# An antibody Fv against a NepR domain-containing protein

The binder, an antibody Fv, covered a mostly helical surface on an anti-sigma factor NepR domain-containing protein from Pseudomonadota. This surface was rich in glutamate and aspartate, with a few basic and nonpolar side chains among them.

Target sequence: MGQIDPHVYIQQVARRMADPAALQDRKEIETMLDEVEYLYDILDPEMQDGVEQLIAQLRARLEKAV

Starting Fv sequence: VH: EVQLVESGGGLVQPGGSLRLSCAASGFTFGDYYMHWVRQSPGKGLEWVARITVPEGTPRYADSVKGRFTISADTSKNTAYLQMNSLRAEDTAIYYCSRTDILRPGALDYWGQGTLVTVSS VL: DIQMTQSPILLSASVGDRVTITCRASQDIRRYLAWYQQRTNGSPRLLIYSATKLQSGVPSRFSGSRSGTDFTLTISSLQPEDIADYYCQQDKGDPWTFGAGTKVEIK

A model of the two together, with the target as the first chain:
């Protein structure tokens, strides 16, 4: 994880979010959210708006999980 | 024009019940989660509960779990807080507020509040 | 629960002064922090969300910053209408929690 290109990781998360069958486990969503938030802090400002949208989507999926 | 109008506050004895309403207008109700936040001199601002719309998934502060129930009626654009087994410590101004699903964590509009007094 | 420790409790300043209010989280909360203004007899009003982002309609003299678990609200040039109580709030974990508030007044 820490050895992967942050941009590649963000793209992988986005692809998993686009698949309604993927990423249903609450702990997995929480872990992914923590990782994306960490990457947000170190990414260039031009990338941050797109990552913010992804963070909001992850948080919304987590809120709806029982 | 966004409006959140709370109602249902009043004076009630310990152990009593009240139902608060929050009538919402001026925005798409399903784009927001609804919250109750209370304010008292002793405890300041205290988040009480939130509910997702339209799914209706609630979350509560530990201090109110089992006593309070948050709900929402999307056909009426209204959120509710049913408060049972009221205690003196529940005395507060109760605000209705909202969060944009796309900007989670930000309570971006607050009603004017409704006063709940729990006293013998 | 995540505790939000806010300081100072009371801040007296002159019009035009730079004012700084701080808030410390008891644990890491990422960027999950908001600042609110509450005038006498009014409801809270969102100023800053996600630690640093200015809410629409809020004057640009307000800004937020983060260093680790320490968060700062700054008013670059205090105006008479900025007399109010100010609160920080975290949304990292349930229950969401607020600081105890900072009262800002003109001396």
């Amino acid at each position: 994880m820490g050895q992967i290109d942050p941009h590649v990781y963000i793209q992988q998360v986005a692809r998993r979010m686009a698949d309604p069958a993927a990423l249903q486990d609450r702990k997995e969503i929480e872990t992914m959210l923590d990782e994306v938030e960490y990457l947000y802090d170190i990414l260039d400002p031009e990338m941050q708006d797109g990552v913010e949208q992804l963070i909001a989507q992850l948080r919304a999926r987590l809120e709806k999980a029982v | 024009e966004v409006q959140l109008v709370e109602s249902g506050g009043g004076l009630v004895q310990p152990g009593g019940s009240l139902r608060l309403s929050c009538a919402a207008s001026g925005f798409t109700f399903g784009d927001y989660y609804m919250h109750w936040v209370r304010q008292s001199p002793g405890k300041g601002l205290e988040w009480v509960a939130r509910i997702t719309v339209p799914e209706g998934t609630p979350r509560y502060a530990d201090s109110v779990k089992g006593r309070f129930t948050i709900s929402a009626d999307t056909s009426k654009n209204t959120a509710y807080l049913q408060m049972n087994s009221l205690r003196a410590e529940d005395t507060a101004i109760y605000y209705c507020s909202r969060t944009d699903i796309l900007r989670p964590g930000a309570l971006d509009y607050w009603g004017q509040g409704t006063l709940v007094t729990v006293s013998s | 629960d995540i505790q939000m420790t806010q300081s100072p409790i009371l801040l007296s300043a002159s019009v035009g002064d730079r004012v700084t209010i701080t808030c410390r989280a008891s644990q890491d909360i990422r960027r999950y922090l908001a600042w609110y203004q509450q005038r006498t007899n009014g409801s809270p009003r969102l100023l800053i969300y996600s630690a640093t982002k200015l809410q629409s309609g809020v004057p640009s003299r307000f800004s937020g910053s983060r260093s680790g678990t320490d968060f700062t609200l700054t008013i670059s040039s205090l105006q008479p209408e900025d007399i109010a109580d100010y609160y920080c709030q975290q949304d990292k974990g349930d229950p969401w929690t607020f600081g105890a508030g900072t009262k800002v007044e003109i001396k």

All structures and binding changes described here were computed, with none measured at the bench. Each variant was made from the running best and compared with it. Residues are numbered sequentially along each chain, without an antibody numbering scheme.

## CDR-H3 and the flanking charge pairs

The first variant changed heavy-chain glycine 105 to leucine, and predicted affinity fell. In the starting design this CDR-H3 glycine only grazed target Arg59. The variant could not be placed reliably on the target, so the cause was uncertain, though the loop may have needed glycine's small size or flexibility. Glycine was kept.

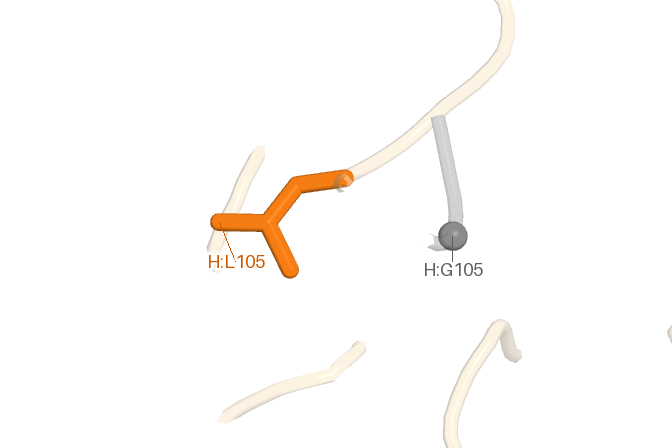
Heavy-chain glycine 105 to leucine, with the old side chain gray and the new one orange; target residues, blue in close-ups, are too distant to be drawn here. The close-ups each come from a single predicted structure, whose polar contacts are dashed; a bond that most other predictions lack is treated as absent in the text.

Mutating light-chain arginine 31 to lysine had a negative predicted effect. In CDR-L1, Arg31 formed a salt bridge with target Glu37 and lay against target Tyr40, whereas the lysine variant gave no dependable model of the complex. Since lysine kept the positive charge, the site probably favored arginine's longer reach or its flat guanidinium group, which suits an aromatic neighbor. The mutation was dropped.

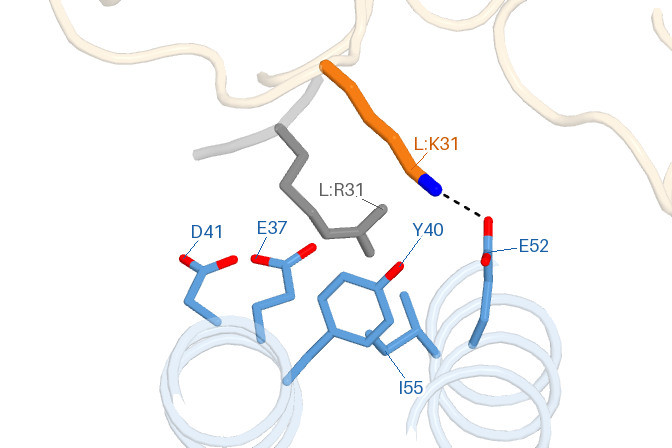
Light-chain arginine 31 to lysine, with target Glu37, Tyr40, Asp41, Glu52 and Ile55.

Heavy-chain threonine 52 to serine and heavy-chain glutamate 55 to lysine, made together in CDR-H2, were expected to reduce affinity. Thr52 had only brushed target Glu63, while Glu55 had rested against target Lys64 in a salt bridge. The variant's binding position was unresolved. Putting a positive charge beside target Lys64 was a plausible cause, but the mutations were not separated, and neither was kept.

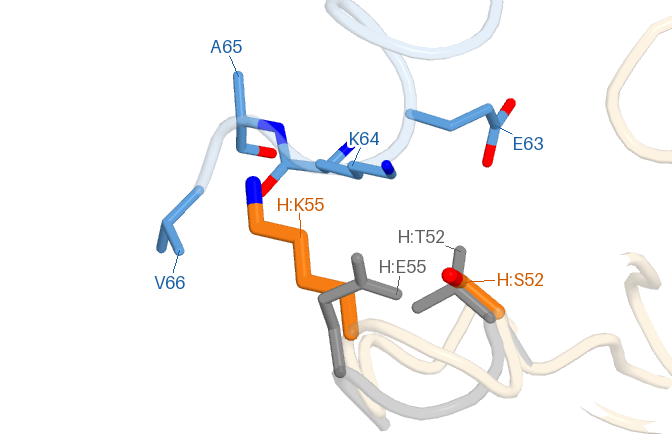
Heavy-chain threonine 52 to serine and glutamate 55 to lysine, laid onto the earlier design's pose beside target Glu63, Lys64, Ala65 and Val66.

Changing heavy-chain proline 104 to alanine left predicted affinity about the same. The proline ring had packed against target Ala56 and Arg59, and the smaller alanine kept only marginal contact with that arginine. Elsewhere, heavy-chain Tyr33 gained a hydrogen bond to the backbone of target Ala60, and light-chain Arg30 gained a salt bridge with target Asp41. These gains may have offset the lost packing. The starting design remained the running best.

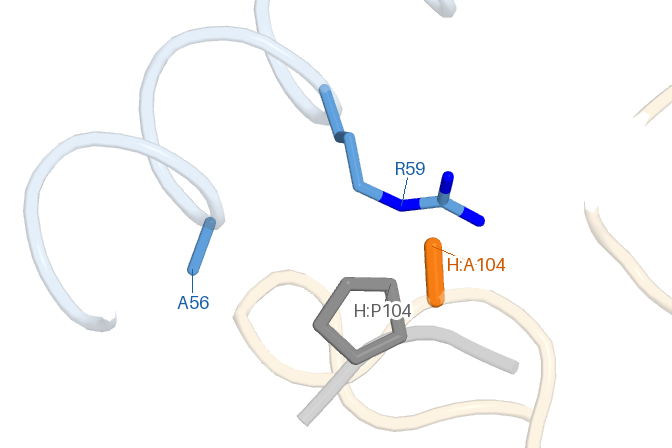
Heavy-chain proline 104 to alanine, with target Ala56 and Arg59.

## CDR-H2, CDR-L1 and the ends of CDR-H3

With heavy-chain threonine 57 to proline and light-chain arginine 30 to histidine, predicted affinity rose. Thr57 had hardly reached target Glu63 and Lys64, whereas the proline settled against Lys64. On the light chain, His30 preserved the arginine's packing against target Glu37 and added a hydrogen bond to target Asp34.

A proline ring offers a nonpolar surface to the carbon chain of lysine, and histidine can donate a hydrogen bond to a carboxylate. Either could have helped, and this variant alone could not divide the credit. Both mutations entered the running best.

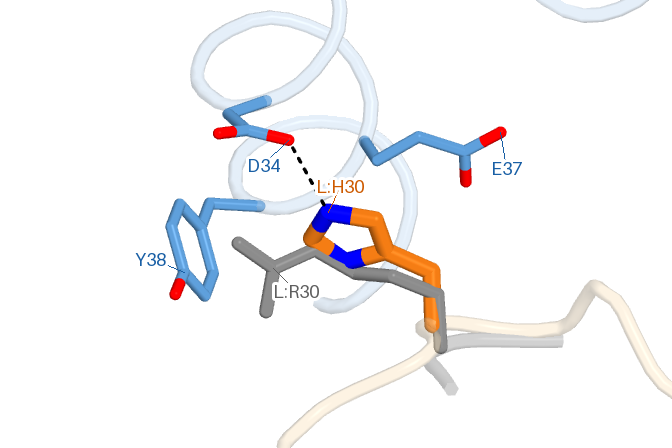
Light-chain arginine 30 to histidine, with target Asp34, Glu37 and Tyr38.

The predicted effect of heavy-chain threonine 99 to serine was positive. Neither residue made lasting contact with the target, but nearby heavy-chain Leu102 now packed against target Ala56. Removing a methyl group at the base of CDR-H3 may have let the loop settle differently, an indirect route to a closer fit. Ser99 was carried forward.

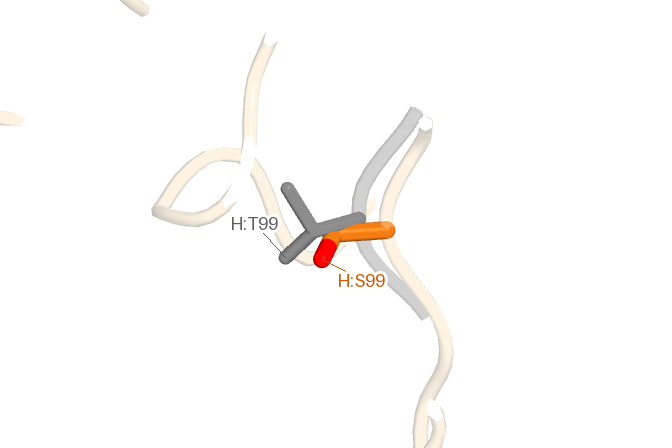
Heavy-chain threonine 99 to serine, with no target residue near enough to be drawn.

Heavy-chain glycine 105 to leucine was then tried on this background, and predicted affinity fell sharply. The glycine had no persistent target contact. Leucine reached target Glu63, but the packing between heavy-chain Leu102 and target Ala56 disappeared. As in the first variant, a bulky residue may have disturbed the shape of CDR-H3, at a cost that the new contact did not repay. The running best kept Gly105.

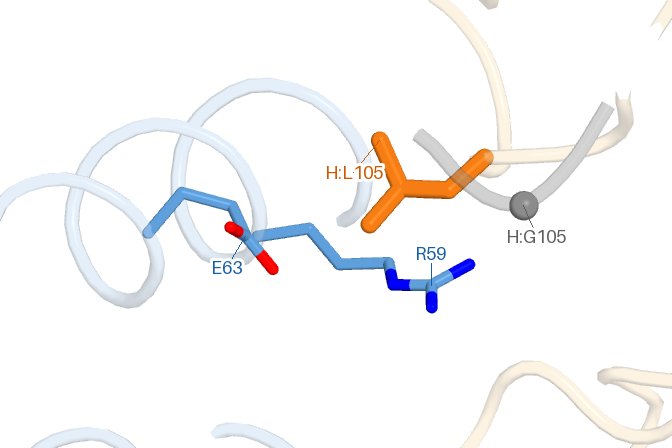
Heavy-chain glycine 105 to leucine, with target Arg59 and Glu63.

## Salt bridges across the helices

A variant combining light-chain arginine 31 to asparagine with light-chain lysine 92 to leucine was expected to reduce affinity greatly. In the running best, Arg31 paired with target Glu37 and leaned on target Tyr40, while Lys92 in CDR-L3 paired with target Asp34. No trustworthy arrangement emerged for the variant. Both mutations removed positive charge facing an acidic patch, a likely reason for the loss, although their separate shares were unknown. Both were discarded.

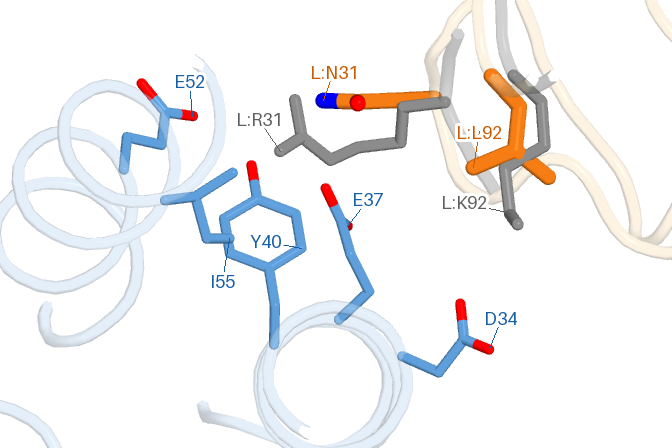
Light-chain arginine 31 to asparagine and lysine 92 to leucine, laid onto the earlier design's pose with target Asp34, Glu37, Tyr40, Glu52 and Ile55.

Heavy-chain arginine 50 to tyrosine, together with light-chain aspartate 91 to serine, had a strongly negative predicted effect. Arg50 had formed a salt bridge with target Glu63, and Asp91 had held target Arg59 through a salt bridge and a backbone hydrogen bond. The new contacts could not be modelled with confidence, but neutral side chains could not have supplied those charge pairs. The loss could not be assigned to either mutation alone, and the running best was unchanged.

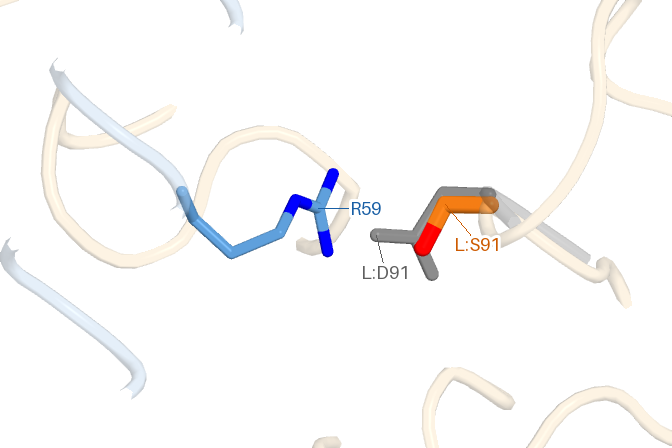
Light-chain aspartate 91 to serine, laid onto the earlier design's pose beside target Arg59.

## CDR-H2 beside target Lys64

Predicted affinity fell on changing heavy-chain proline 57 to threonine, the starting residue. Packing against target Lys64 gave way to glancing contact with target Glu63 and Lys64. This reversion isolated half of the earlier paired change and indicated that proline contributed in its own right, perhaps through its ring surface or by stiffening the loop. Pro57 stayed.

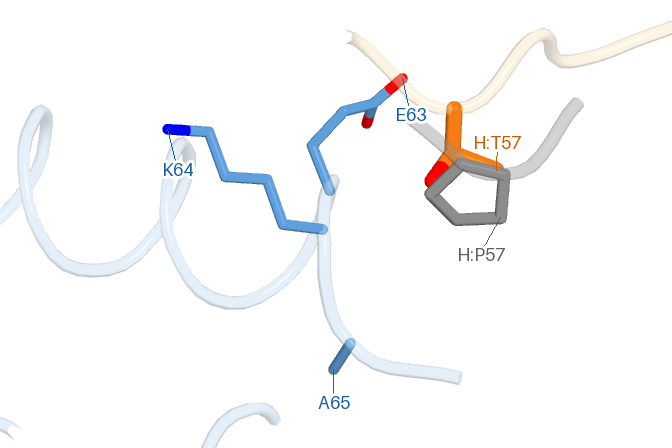
Heavy-chain proline 57 to threonine, with target Glu63, Lys64 and Ala65.

For heavy-chain proline 57 to aspartate, the predicted effect was negative and large. Proline's fit against target Lys64 was replaced by an uncertain complex with no contacts to interpret. Aspartate could in principle pair with a lysine, but it also removed the ring and may have been repelled by target Glu63. With the threonine result, this suggested that shape and rigidity suited the position better than polarity, and proline was again retained.

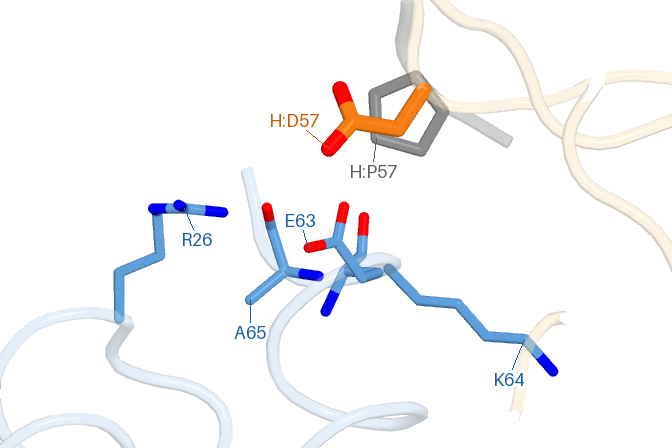
Heavy-chain proline 57 to aspartate, laid onto the earlier design's pose with target Arg26, Glu63, Lys64 and Ala65.

## The light-chain loops around target Glu37 and Arg59

Returning light-chain histidine 30 to arginine made predicted affinity fall steeply. His30 had hydrogen-bonded to target Asp34 and packed against both Asp34 and Glu37, while arginine kept only the Glu37 packing. Histidine therefore also appeared to have contributed to the earlier paired gain, and it was kept. Even on an acidic surface, a compact, well-placed hydrogen-bonding group seemed to be worth more than a full positive charge.

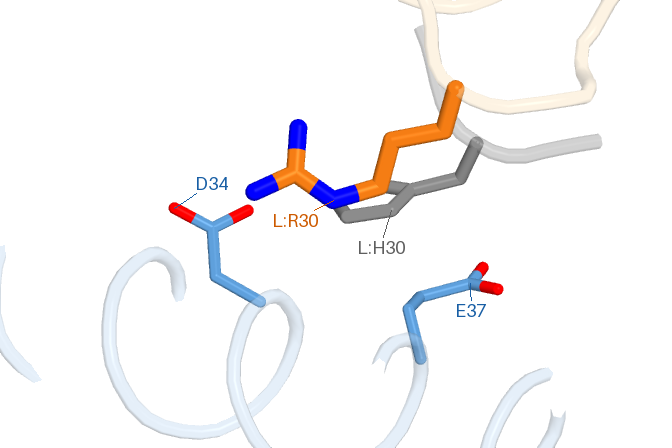
Light-chain histidine 30 to arginine, with target Asp34 and Glu37.

Light-chain aspartate 91 to glutamate was expected to reduce affinity substantially. Aspartate had engaged target Arg59 by a salt bridge and a backbone hydrogen bond, and the glutamate variant found no well-defined position on the target. The charge was unchanged, so the extra methylene group probably misplaced the carboxylate or crowded the site. Asp91 remained.

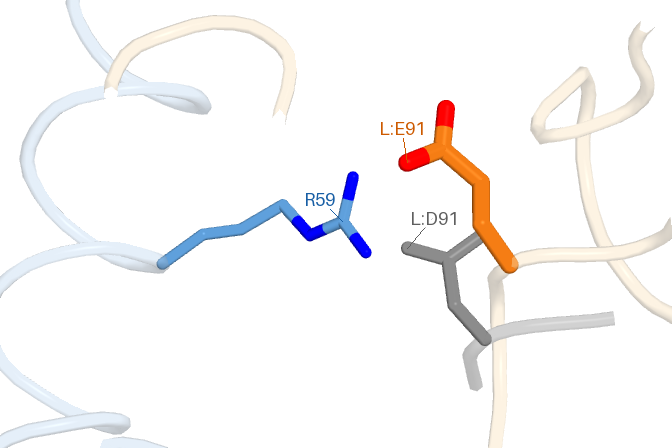
Light-chain aspartate 91 to glutamate, with target Arg59.

Made alone, light-chain arginine 31 to asparagine had a large negative predicted effect. The salt bridge with target Glu37 and the packing against target Tyr40 were lost, leaving the short, neutral asparagine just within reach of target Tyr40 and Glu52. Light-chain His30 also lost its hydrogen bond to target Asp34.

Light-chain Tyr32 gained packing against target Ile55, and light-chain Lys92 gained a salt bridge with target Glu37, but these evidently did not compensate. Asparagine at this position was thus enough for a large predicted loss without the accompanying Lys92 mutation. Arg31 was retained.

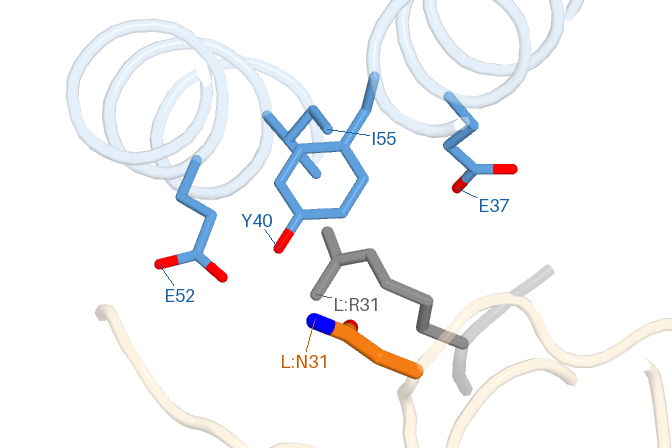
Light-chain arginine 31 to asparagine, with target Glu37, Tyr40, Glu52 and Ile55.

## CDR-H1 beside target Glu63

Heavy-chain tyrosine 33 to isoleucine was expected to enhance affinity. Both side chains packed against target Glu63, so the differences lay in other heavy-chain residues. Thr52 gained a hydrogen bond to the backbone of target Glu63, heavy-chain Arg59 gained one to the backbone of target Leu62, and Ile101 came to rest against target Ala60. The smaller side chain may have allowed the neighboring loops to approach the helix more closely. This variant became the running best.

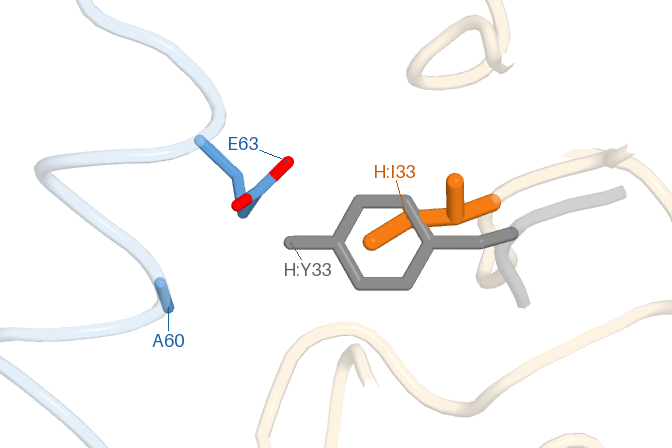
Heavy-chain tyrosine 33 to isoleucine, with target Ala60 and Glu63.

## The interface as a whole

The best design overall carried heavy-chain tyrosine 33 to isoleucine, threonine 57 to proline and threonine 99 to serine, along with light-chain arginine 30 to histidine. Its predicted affinity was far above that of the starting design, and its interface was modelled with confidence.

Final Fv sequence: VH: EVQLVESGGGLVQPGGSLRLSCAASGFTFGDYIMHWVRQSPGKGLEWVARITVPEGPPRYADSVKGRFTISADTSKNTAYLQMNSLRAEDTAIYYCSRSDILRPGALDYWGQGTLVTVSS VL: DIQMTQSPILLSASVGDRVTITCRASQDIHRYLAWYQQRTNGSPRLLIYSATKLQSGVPSRFSGSRSGTDFTLTISSLQPEDIADYYCQQDKGDPWTFGAGTKVEIK

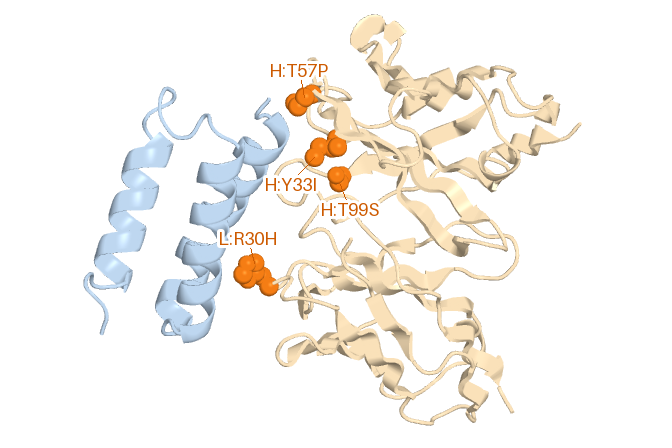
The whole final complex, with the target pale blue, the binder pale orange and the side chains that differ from the start as orange spheres.

On the light chain, the predictions favored polar side chains of particular shapes: histidine at 30 for target Asp34, arginine at 31 for target Glu37 and Tyr40, and aspartate at 91 for target Arg59. Light-chain Tyr32, Lys53, Arg66 and Lys92 also met target Glu37, Glu52, Asp41 and Asp34, respectively, although none was mutated alone.

On the heavy chain, they favored compact nonpolar residues near the end of the target's last helix, with isoleucine at 33 against target Glu63 and proline at 57 against target Lys64. Heavy-chain Arg50 supplied a salt bridge to target Glu63, while heavy-chain Thr52 and Arg59 bonded to the target backbone. In CDR-H3, the small Ser99 and Gly105 were preferred, probably because they let Ile101, Leu102 and Pro104 lie against the helix.

The predictions argued against bulk at heavy-chain 105, against the polar replacements tried at heavy-chain 57, and against variants that removed or reversed salt-bridging charges. Keeping the charge was not sufficient either: lysine at light-chain 31 and glutamate at light-chain 91 both lowered predicted affinity, suggesting that this surface called for matching length and shape as well.